Mutations in a minibinder against DNA polymerase III subunit delta

The target was DNA polymerase III subunit delta from Paenibacillaceae, possibly a single domain of it. The site was largely helical, with hydrophobic patches set among charged side chains, and was covered by a 63-residue minibinder made of two helices joined by a loop.

Target sequence: MSGRAAKQGRTLDRPAAEELIRRTGTEMGALSAETDKLCLHAGEGGTVTVAAVAELVPAGVEQSVFKLTEEIASLRTDKAIALYHDLLRRREEPIKLAALLVRQFRSMLYVKELGKQGYSPQQMTGQLGMHPYGVKVTAEQAKAFSIERLTALLGGLAELDYEMKTGRVDKTLGLELWLLRTGSGAGMKV

Starting binder sequence: DEEKKEKKENYIKLLHFLLDEFEDPLEASMNSKDEEIVEKGYQIAKILIKMIPEVLKELHKLN

Backbone model:
């Protein structure tokens, strides 16, 4: 959204743009709305900073899901579980969290494969409905995952979704067990 | 060559389709309490997720 800020006589630096994406997600409509709000705060000729983003852009569930995927990538299962419990305390639904994880891992797999095929972030935006900075952030996340692991995580989440919706597992426990299995490197079979 | 480039583009389109269709059944089943609809969505998702590695293998053969 640096171009959008510039059209309003403001500067959006790269660290601020990346933090905005981490808090808001990669959808262009939502990013545009938050950019406009940040530009009003910065004033004419001002710079939208990471500090302004942290102050004015609410930390939504998207940011928490982003952090959760980072802990999964690093095999820090204890931190992933702690973050999940924080989300439960904020009354986030396990089924919704599972769906958001599917969206994130799917995007990582697609961006990772297209990057291997030589596609630029700009070439991917039309196919994904994702801002080029969002593609860049997603590509960076994807470096920590093999395509094989991403495919296994997606399959495990599909099975988990089924088990939660059919009552074969308690929804809260089911996602917790899935998170534990990703820490063992065997998350392919949730 | 042009034939190889076209095959790569077709496999990339297929990959995009599979990933989009994988998410769609899960979203549809999220909005239904009908166990038959949930079961069908899951069976479709299982097929799609198994197809992704096969498409990737074919795509990587063309590199």
């Amino acid at each position: 959204m640096s171009g959008r800020a510039a059209k309003q006589g403001r500067t959006l630096d790269r660290p601020a743009a990346e933090e905005l994406i981490r808090r808001t997600g990669t959808e262009m409509g939502a990013l545009s709305a938050e950019t406009d709000k940040l530009c009003l705060h910065a004033g004419e000729g001002g710079t939208v900073t990471v500090a302004a983003v942290a102050e004015l852009v609410p930390a939504g569930v998207e940011q928490s899901v982003f952090k959760l995927t980072e802990e999964i990538a690093s095999l820090r299962t204890d931190k992933a579980i702690a973050l999940y419990h924080d989300l439960l305390r904020r009354r986030e639904e396990p089924i919704k969290l599972a769906a958001l994880l599917v969206r994130q891992f799917r995007s990582m797999l697609y961006v990772k494969e297209l990057g291997k095929q030589g596609y630029s972030p700009q070439q991917m935006t039309g196919q994904l409905g994702m801002h080029p900075y969002g593609v860049k952030v997603t590509a960076e996340q994807a470096k920590a995952f093999s395509i094989e692991r991403l495919t296994a995580l997606l399959g495990g989440l599909a099975e988990l979704d089924y088990e939660m919706k059919t009552g074969r597992v308690d929804k809260t426990l089911g996602l917790e067990l899935w998170l534990l299995r990703t820490g063992s490197g065997a998350g392919m079979k949730v | 060559d042009e034939e190889k480039k076209e095959k790569k583009e077709n496999y990339i389109k297929l990959l995009h389709f599979l990933l989009d269709e994988f998410e769609d059944p899960l979203e549809a089943s999220m909005n239904s309490k009908d166990e038959e609809i949930v079961e069908k969505g899951y069976q479709i998702a299982k097929i799609l997720i198994k197809m992704i590695p096969e498409v990737l293998k074919e795509l990587h053969k063309l590199n």

All structures and binding effects described here were computed, and none was tested by experiment.

1. The first candidate carried L15F in helix 1, where the leucine had rested against target E113. For binding to the target, L15F was predicted to be beneficial. The phenylalanine kept that contact and also reached target L109 and Y110, suggesting that the ring covered a hydrophobic patch more fully than leucine could. This candidate became the current lead.

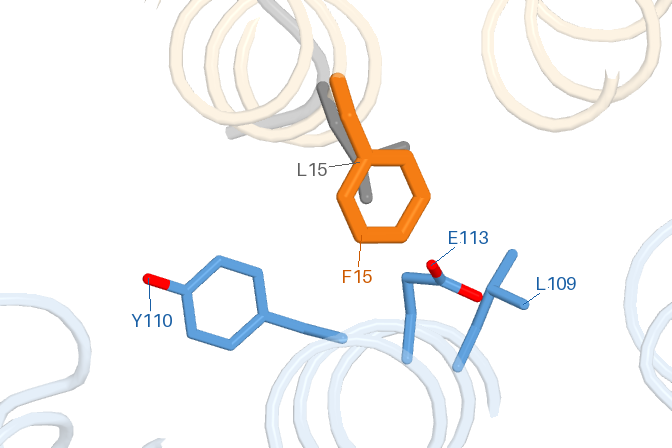
L15F beside target L109, Y110 and E113, with the old side chain in gray, the new one in orange and target residues in blue. In every panel, a dashed line is a polar contact in that particular model; a bond that most other predictions lack is treated as absent in the text.

2. K8R replaced a helix 1 lysine that hydrogen-bonded to target Q117. The binder bearing K8R was expected to stick to the target about as well as the current lead. Arginine also bonded to Q117, so one long, positively charged donor apparently stood in for another. The mutation was not kept.

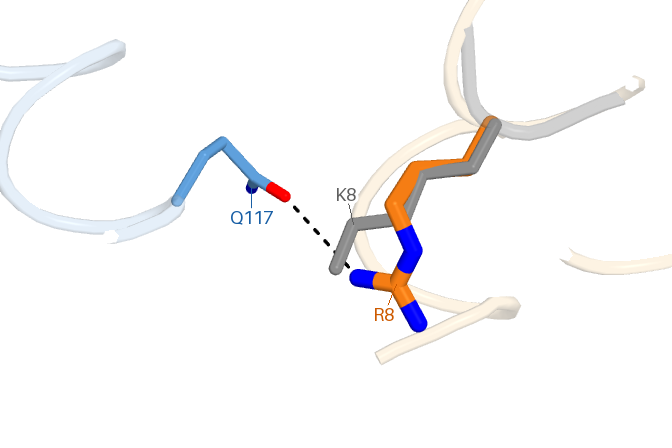
K8R with target Q117.

3. N31W+Y42I changed a loop asparagine that grazed target K165 and a helix 2 tyrosine that lay across target A158, E159 and Y162. Judged against the current lead, this variant's modeled hold on the target was far looser. W31 found no stable partner, I42 retained only Y162, and binder E23 and E27 lost their salt bridges to target R103. Removing the broad ring was a plausible cause, although the two mutations were not separated. Both were dropped.

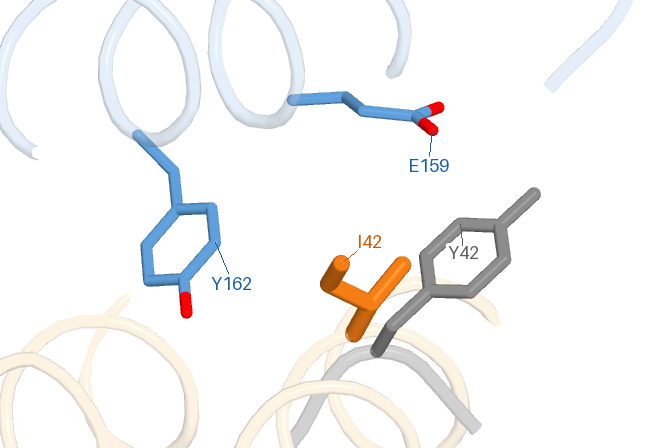
Y42I with target E159 and Y162, the old binder superimposed on the new pose.

4. F22Q put an amide in place of a helix 1 phenylalanine that sat against target L154 and A158. The predicted effect on binding was detrimental. Glutamine only brushed target R106, and neighboring binder L26 lost its contact with A158. A flexible polar side chain was probably a poor match for this nonpolar surface, and F22 stayed.

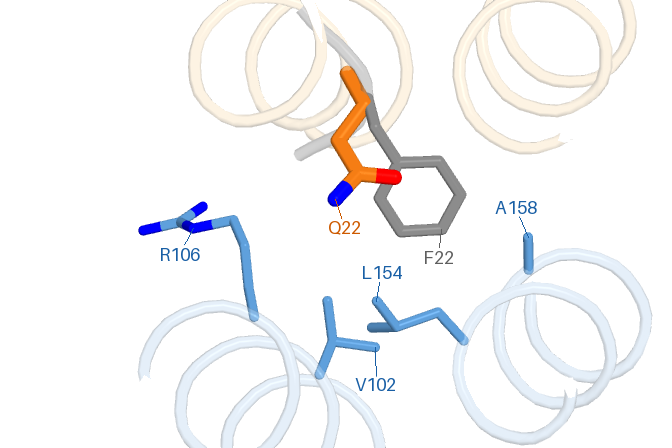
F22Q among target V102, R106, L154 and A158.

5. A28G+L56I altered a loop alanine with no lasting target contact and a helix 2 leucine that touched target E113 and I147. The binder bearing both was predicted to stick better than the current lead. G28 remained free of the target and I56 kept the same partners, so their contacts did not explain the gain. Among shifts elsewhere, binder L26 met target D161 and binder V38 met target T166. Neither mutation could be credited alone, and both were carried forward.

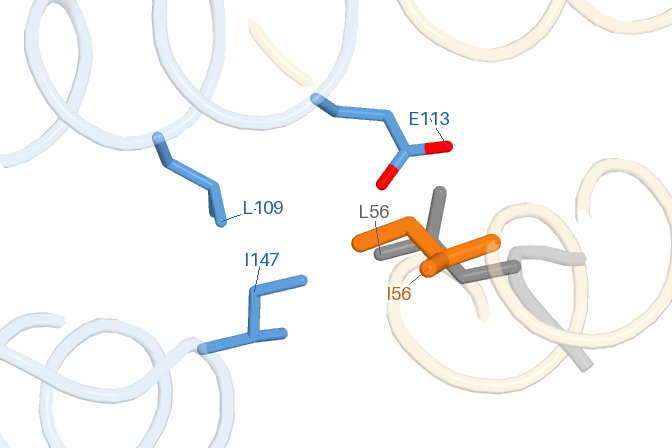
L56I near target L109, E113 and I147.

6. L26F+G28Y placed two aromatic residues in the loop. The leucine had contacted target V102, A158 and D161, while the glycine had no steady partner. Relative to the current lead, the variant's computed hold was neither firmer nor looser. F26 kept those contacts and added target L157 and a backbone hydrogen bond to target K165, while Y28 did not engage the target. The loop seemed to have room for both rings without profiting from the pair, and the lead was unchanged.

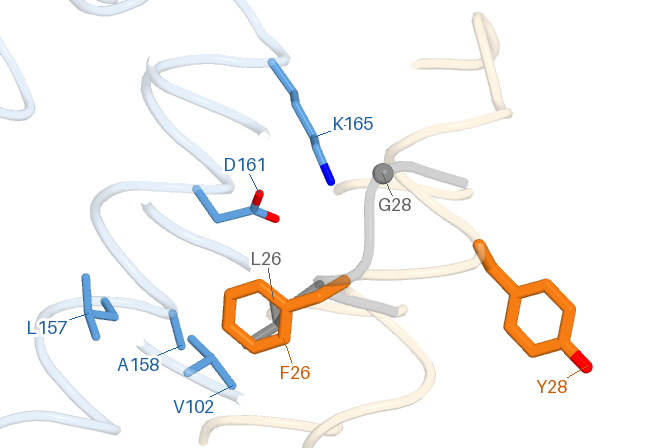
L26F+G28Y with target V102, L157, A158, D161 and K165.

7. E35M replaced a helix 2 glutamate that leaned on target T166 and formed a salt bridge with target R168. In the model, this mutation was beneficial for binding. Methionine kept the T166 contact without the bridge, and binder M30 regained an earlier contact with target K165. An uncharged side chain may have sat more comfortably against T166, and exposed salt bridges often contribute little because water competes for both charges. E35M joined the current lead.

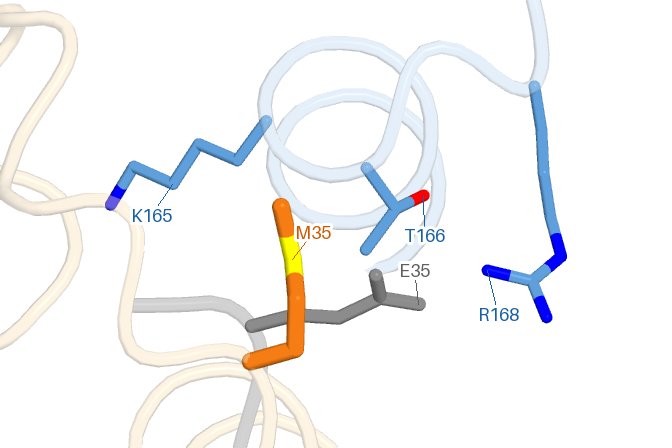
E35M beside target K165, T166 and R168.

8. I12V+Y42H shortened a helix 1 isoleucine that touched target Y119 and exchanged the tyrosine lying over target A158, E159 and Y162. This binder was expected to stick about as well as the current lead. V12 contacted target L114 and Y119. H42 gave up A158 but still lay against E159 and Y162, and it hydrogen-bonded to E159. A smaller polar ring thus appeared able to do much of the tyrosine's work, at least alongside V12. Neither mutation was adopted.

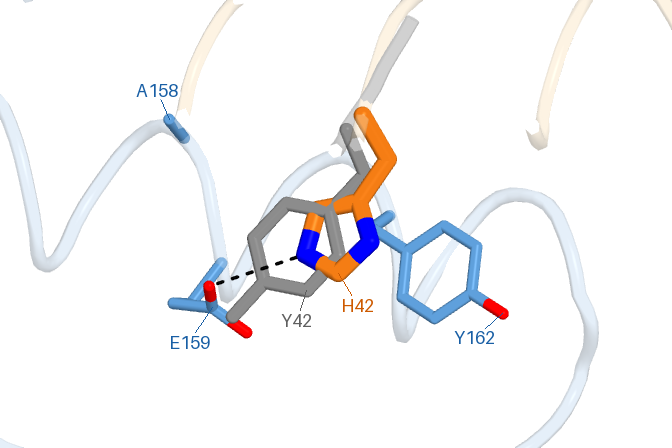
Y42H against target A158, E159 and Y162.

9. E27W changed a loop glutamate that, in the current lead, only skimmed target A99. For predicted binding, E27W was strongly detrimental. The tryptophan settled against A99, but binder E23 lost contact with target V102, and the backbone of binder P25 lost its hydrogen bond to target K165. The bulky indole may have displaced the loop, and removing a negative charge near target R103 may have added to the cost. E27 was retained.

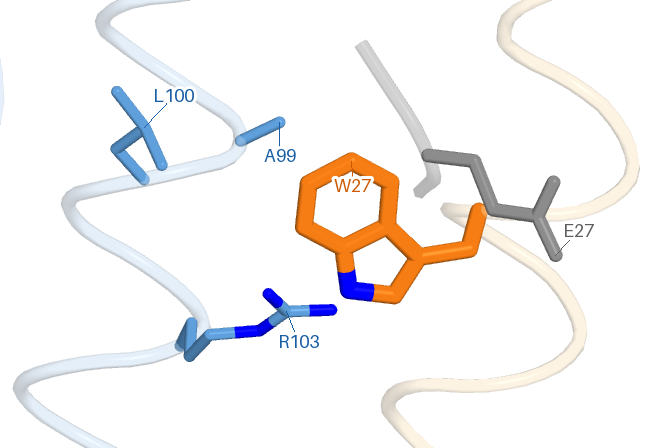
E27W near target A99, L100 and R103.

10. I12L+F22Y modified helix 1, where the isoleucine met target Y119 and the phenylalanine met target L154 and A158. Compared with the current lead, the variant's predicted hold was much looser. L12 shifted to target Q117, while Y22 left A158, touched target V102 and L154, and hydrogen-bonded to the L154 backbone. That bond may not have repaid the cost of burying a hydroxyl, consistent with F22Q, but I12L could also have been responsible. The pair was set aside.

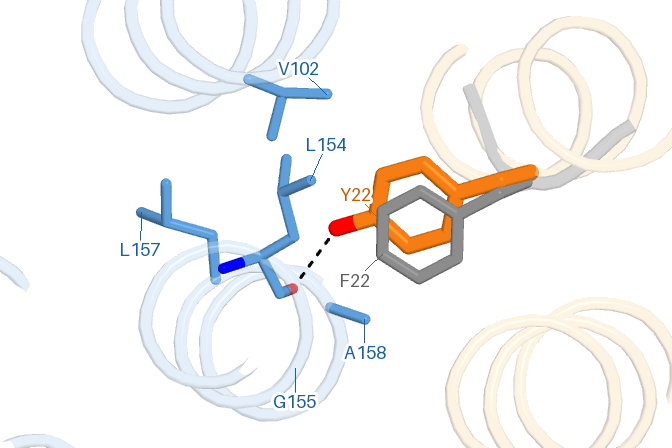
F22Y among target V102, L154, G155, L157 and A158.

11. K8R was tried again, now in a lead that had acquired A28G, L56I and E35M. Here the lysine both rested on target Q117 and hydrogen-bonded to it. The binder bearing K8R was modeled as sticking worse than the current lead. Arginine bonded to the side chain and backbone of Q117 but no longer lay against it, and the distant bond from binder P25 to target K165 disappeared. The contrast with candidate 2 suggested that the effect depended on the rest of the binder. K8 stayed.

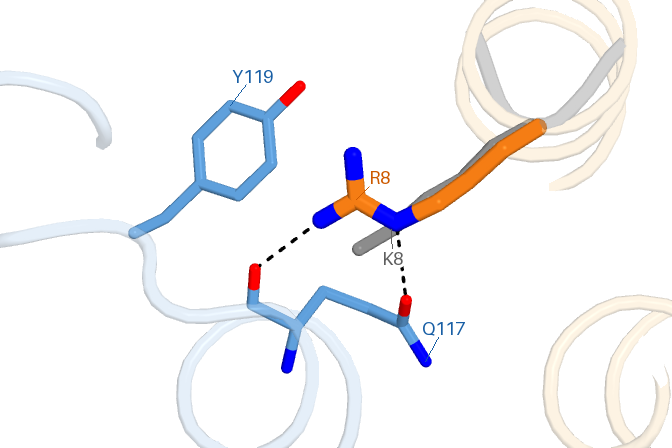
K8R with target Q117 and Y119.

12. I52F enlarged a helix 2 isoleucine that made only glancing contact with target L109 and T151. Its computed effect on binding was severely detrimental. The ring pressed against both residues and no contact was lost elsewhere, so the contacts offered no explanation. Crowding between the helices was one possibility. The mutation was discarded.

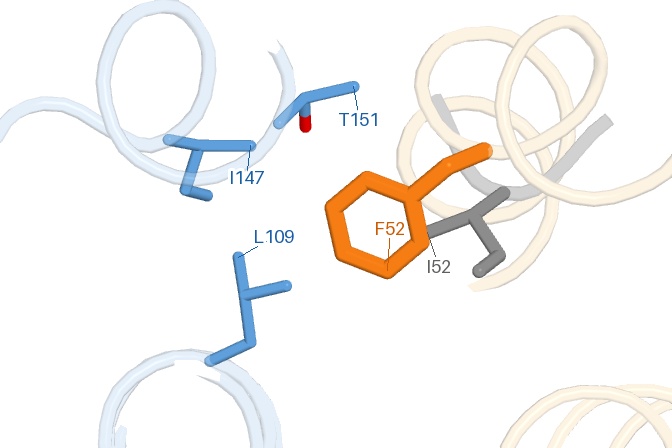
I52F beside target L109, I147 and T151.

13. K8L put a nonpolar side chain in place of the lysine that lay along target Q117 and bonded to it. Against the current lead, the K8L variant's expected hold was far looser. The complex could not be modeled with confidence, so no new contacts could be assigned. Unlike lysine and arginine, leucine has neither a charge nor a side-chain hydrogen-bond donor, which may be why it fared worst of the three. The lead kept K8.

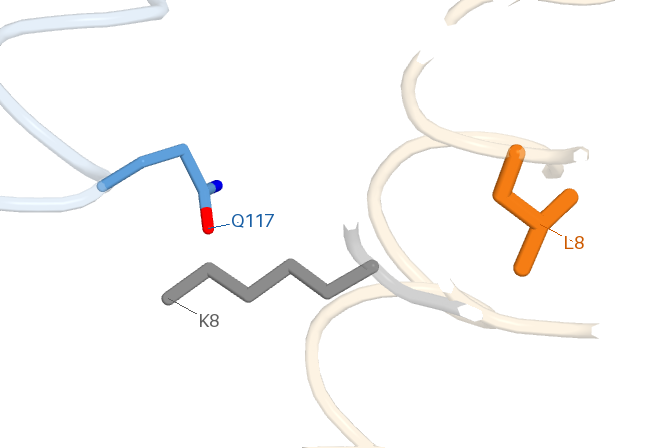
K8L near target Q117, the variant superimposed on the earlier design's pose.

14. P25L replaced a loop proline whose backbone hydrogen-bonded to target K165. For binding to the target, the mutation was predicted to be detrimental. Leucine made no persistent target contact, and binder M30 came away from target I95. Proline restricts backbone rotation and had probably helped hold the loop in a shape suited to the site, so P25L was not carried forward.

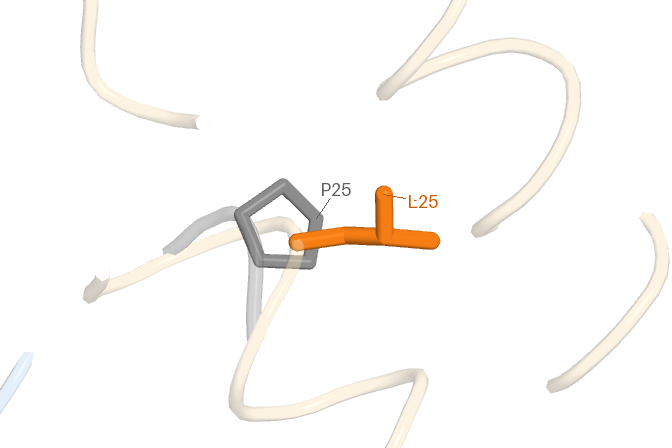
P25L in the binder loop, with no target residue near enough to be drawn.

15. Y42K substituted lysine for the tyrosine spanning target A158, E159 and Y162. The binder bearing Y42K was predicted to stick far worse than the current lead. Lysine formed a salt bridge with E159 but lay only against Y162, and binder E23 lost its bridge to target R103. Together with the isoleucine and histidine candidates, this suggested that a flat ring against both E159 and Y162 mattered more than charge pairing. Y42 was retained.

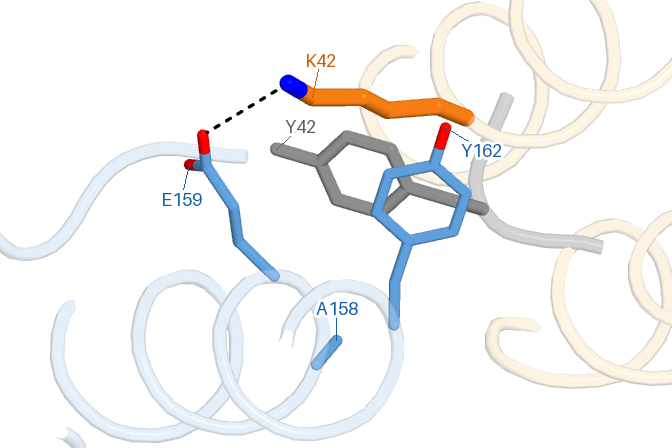
Y42K against target A158, E159 and Y162.

The best design overall was candidate 7, which carried L15F+A28G+E35M+L56I. It was predicted to bind far better than the starting design, and its interface was modeled with confidence.

Final binder sequence: DEEKKEKKENYIKLFHFLLDEFEDPLEGSMNSKDMEIVEKGYQIAKILIKMIPEVIKELHKLN

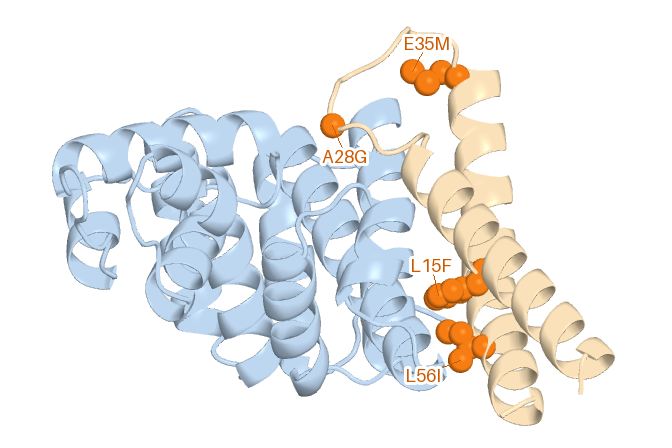
The whole final complex, with the target in pale blue, the binder in pale orange and the side chains that differ from the start as orange spheres.

The predictions favored a binder whose interface rested on three rings. These were phenylalanine at 15 against target L109, Y110, E113 and L114, a nonpolar phenylalanine at 22 against target L154 and A158, and tyrosine, or perhaps histidine, at 42 against target E159 and Y162. They also favored methionine over glutamate at 35 beside target T166, and G28 with I56 as a pair. Polar support came from binder K8 at target Q117, binder E23 at target R103 and R106, and the backbone of binder P25 at target K165. Within the binder, the predictions argued against polar groups at 22, side chains without a ring at 42, leucine at 8 or 25, and large aromatics at 27 or 52, even where such changes added a hydrogen bond, a salt bridge or closer packing.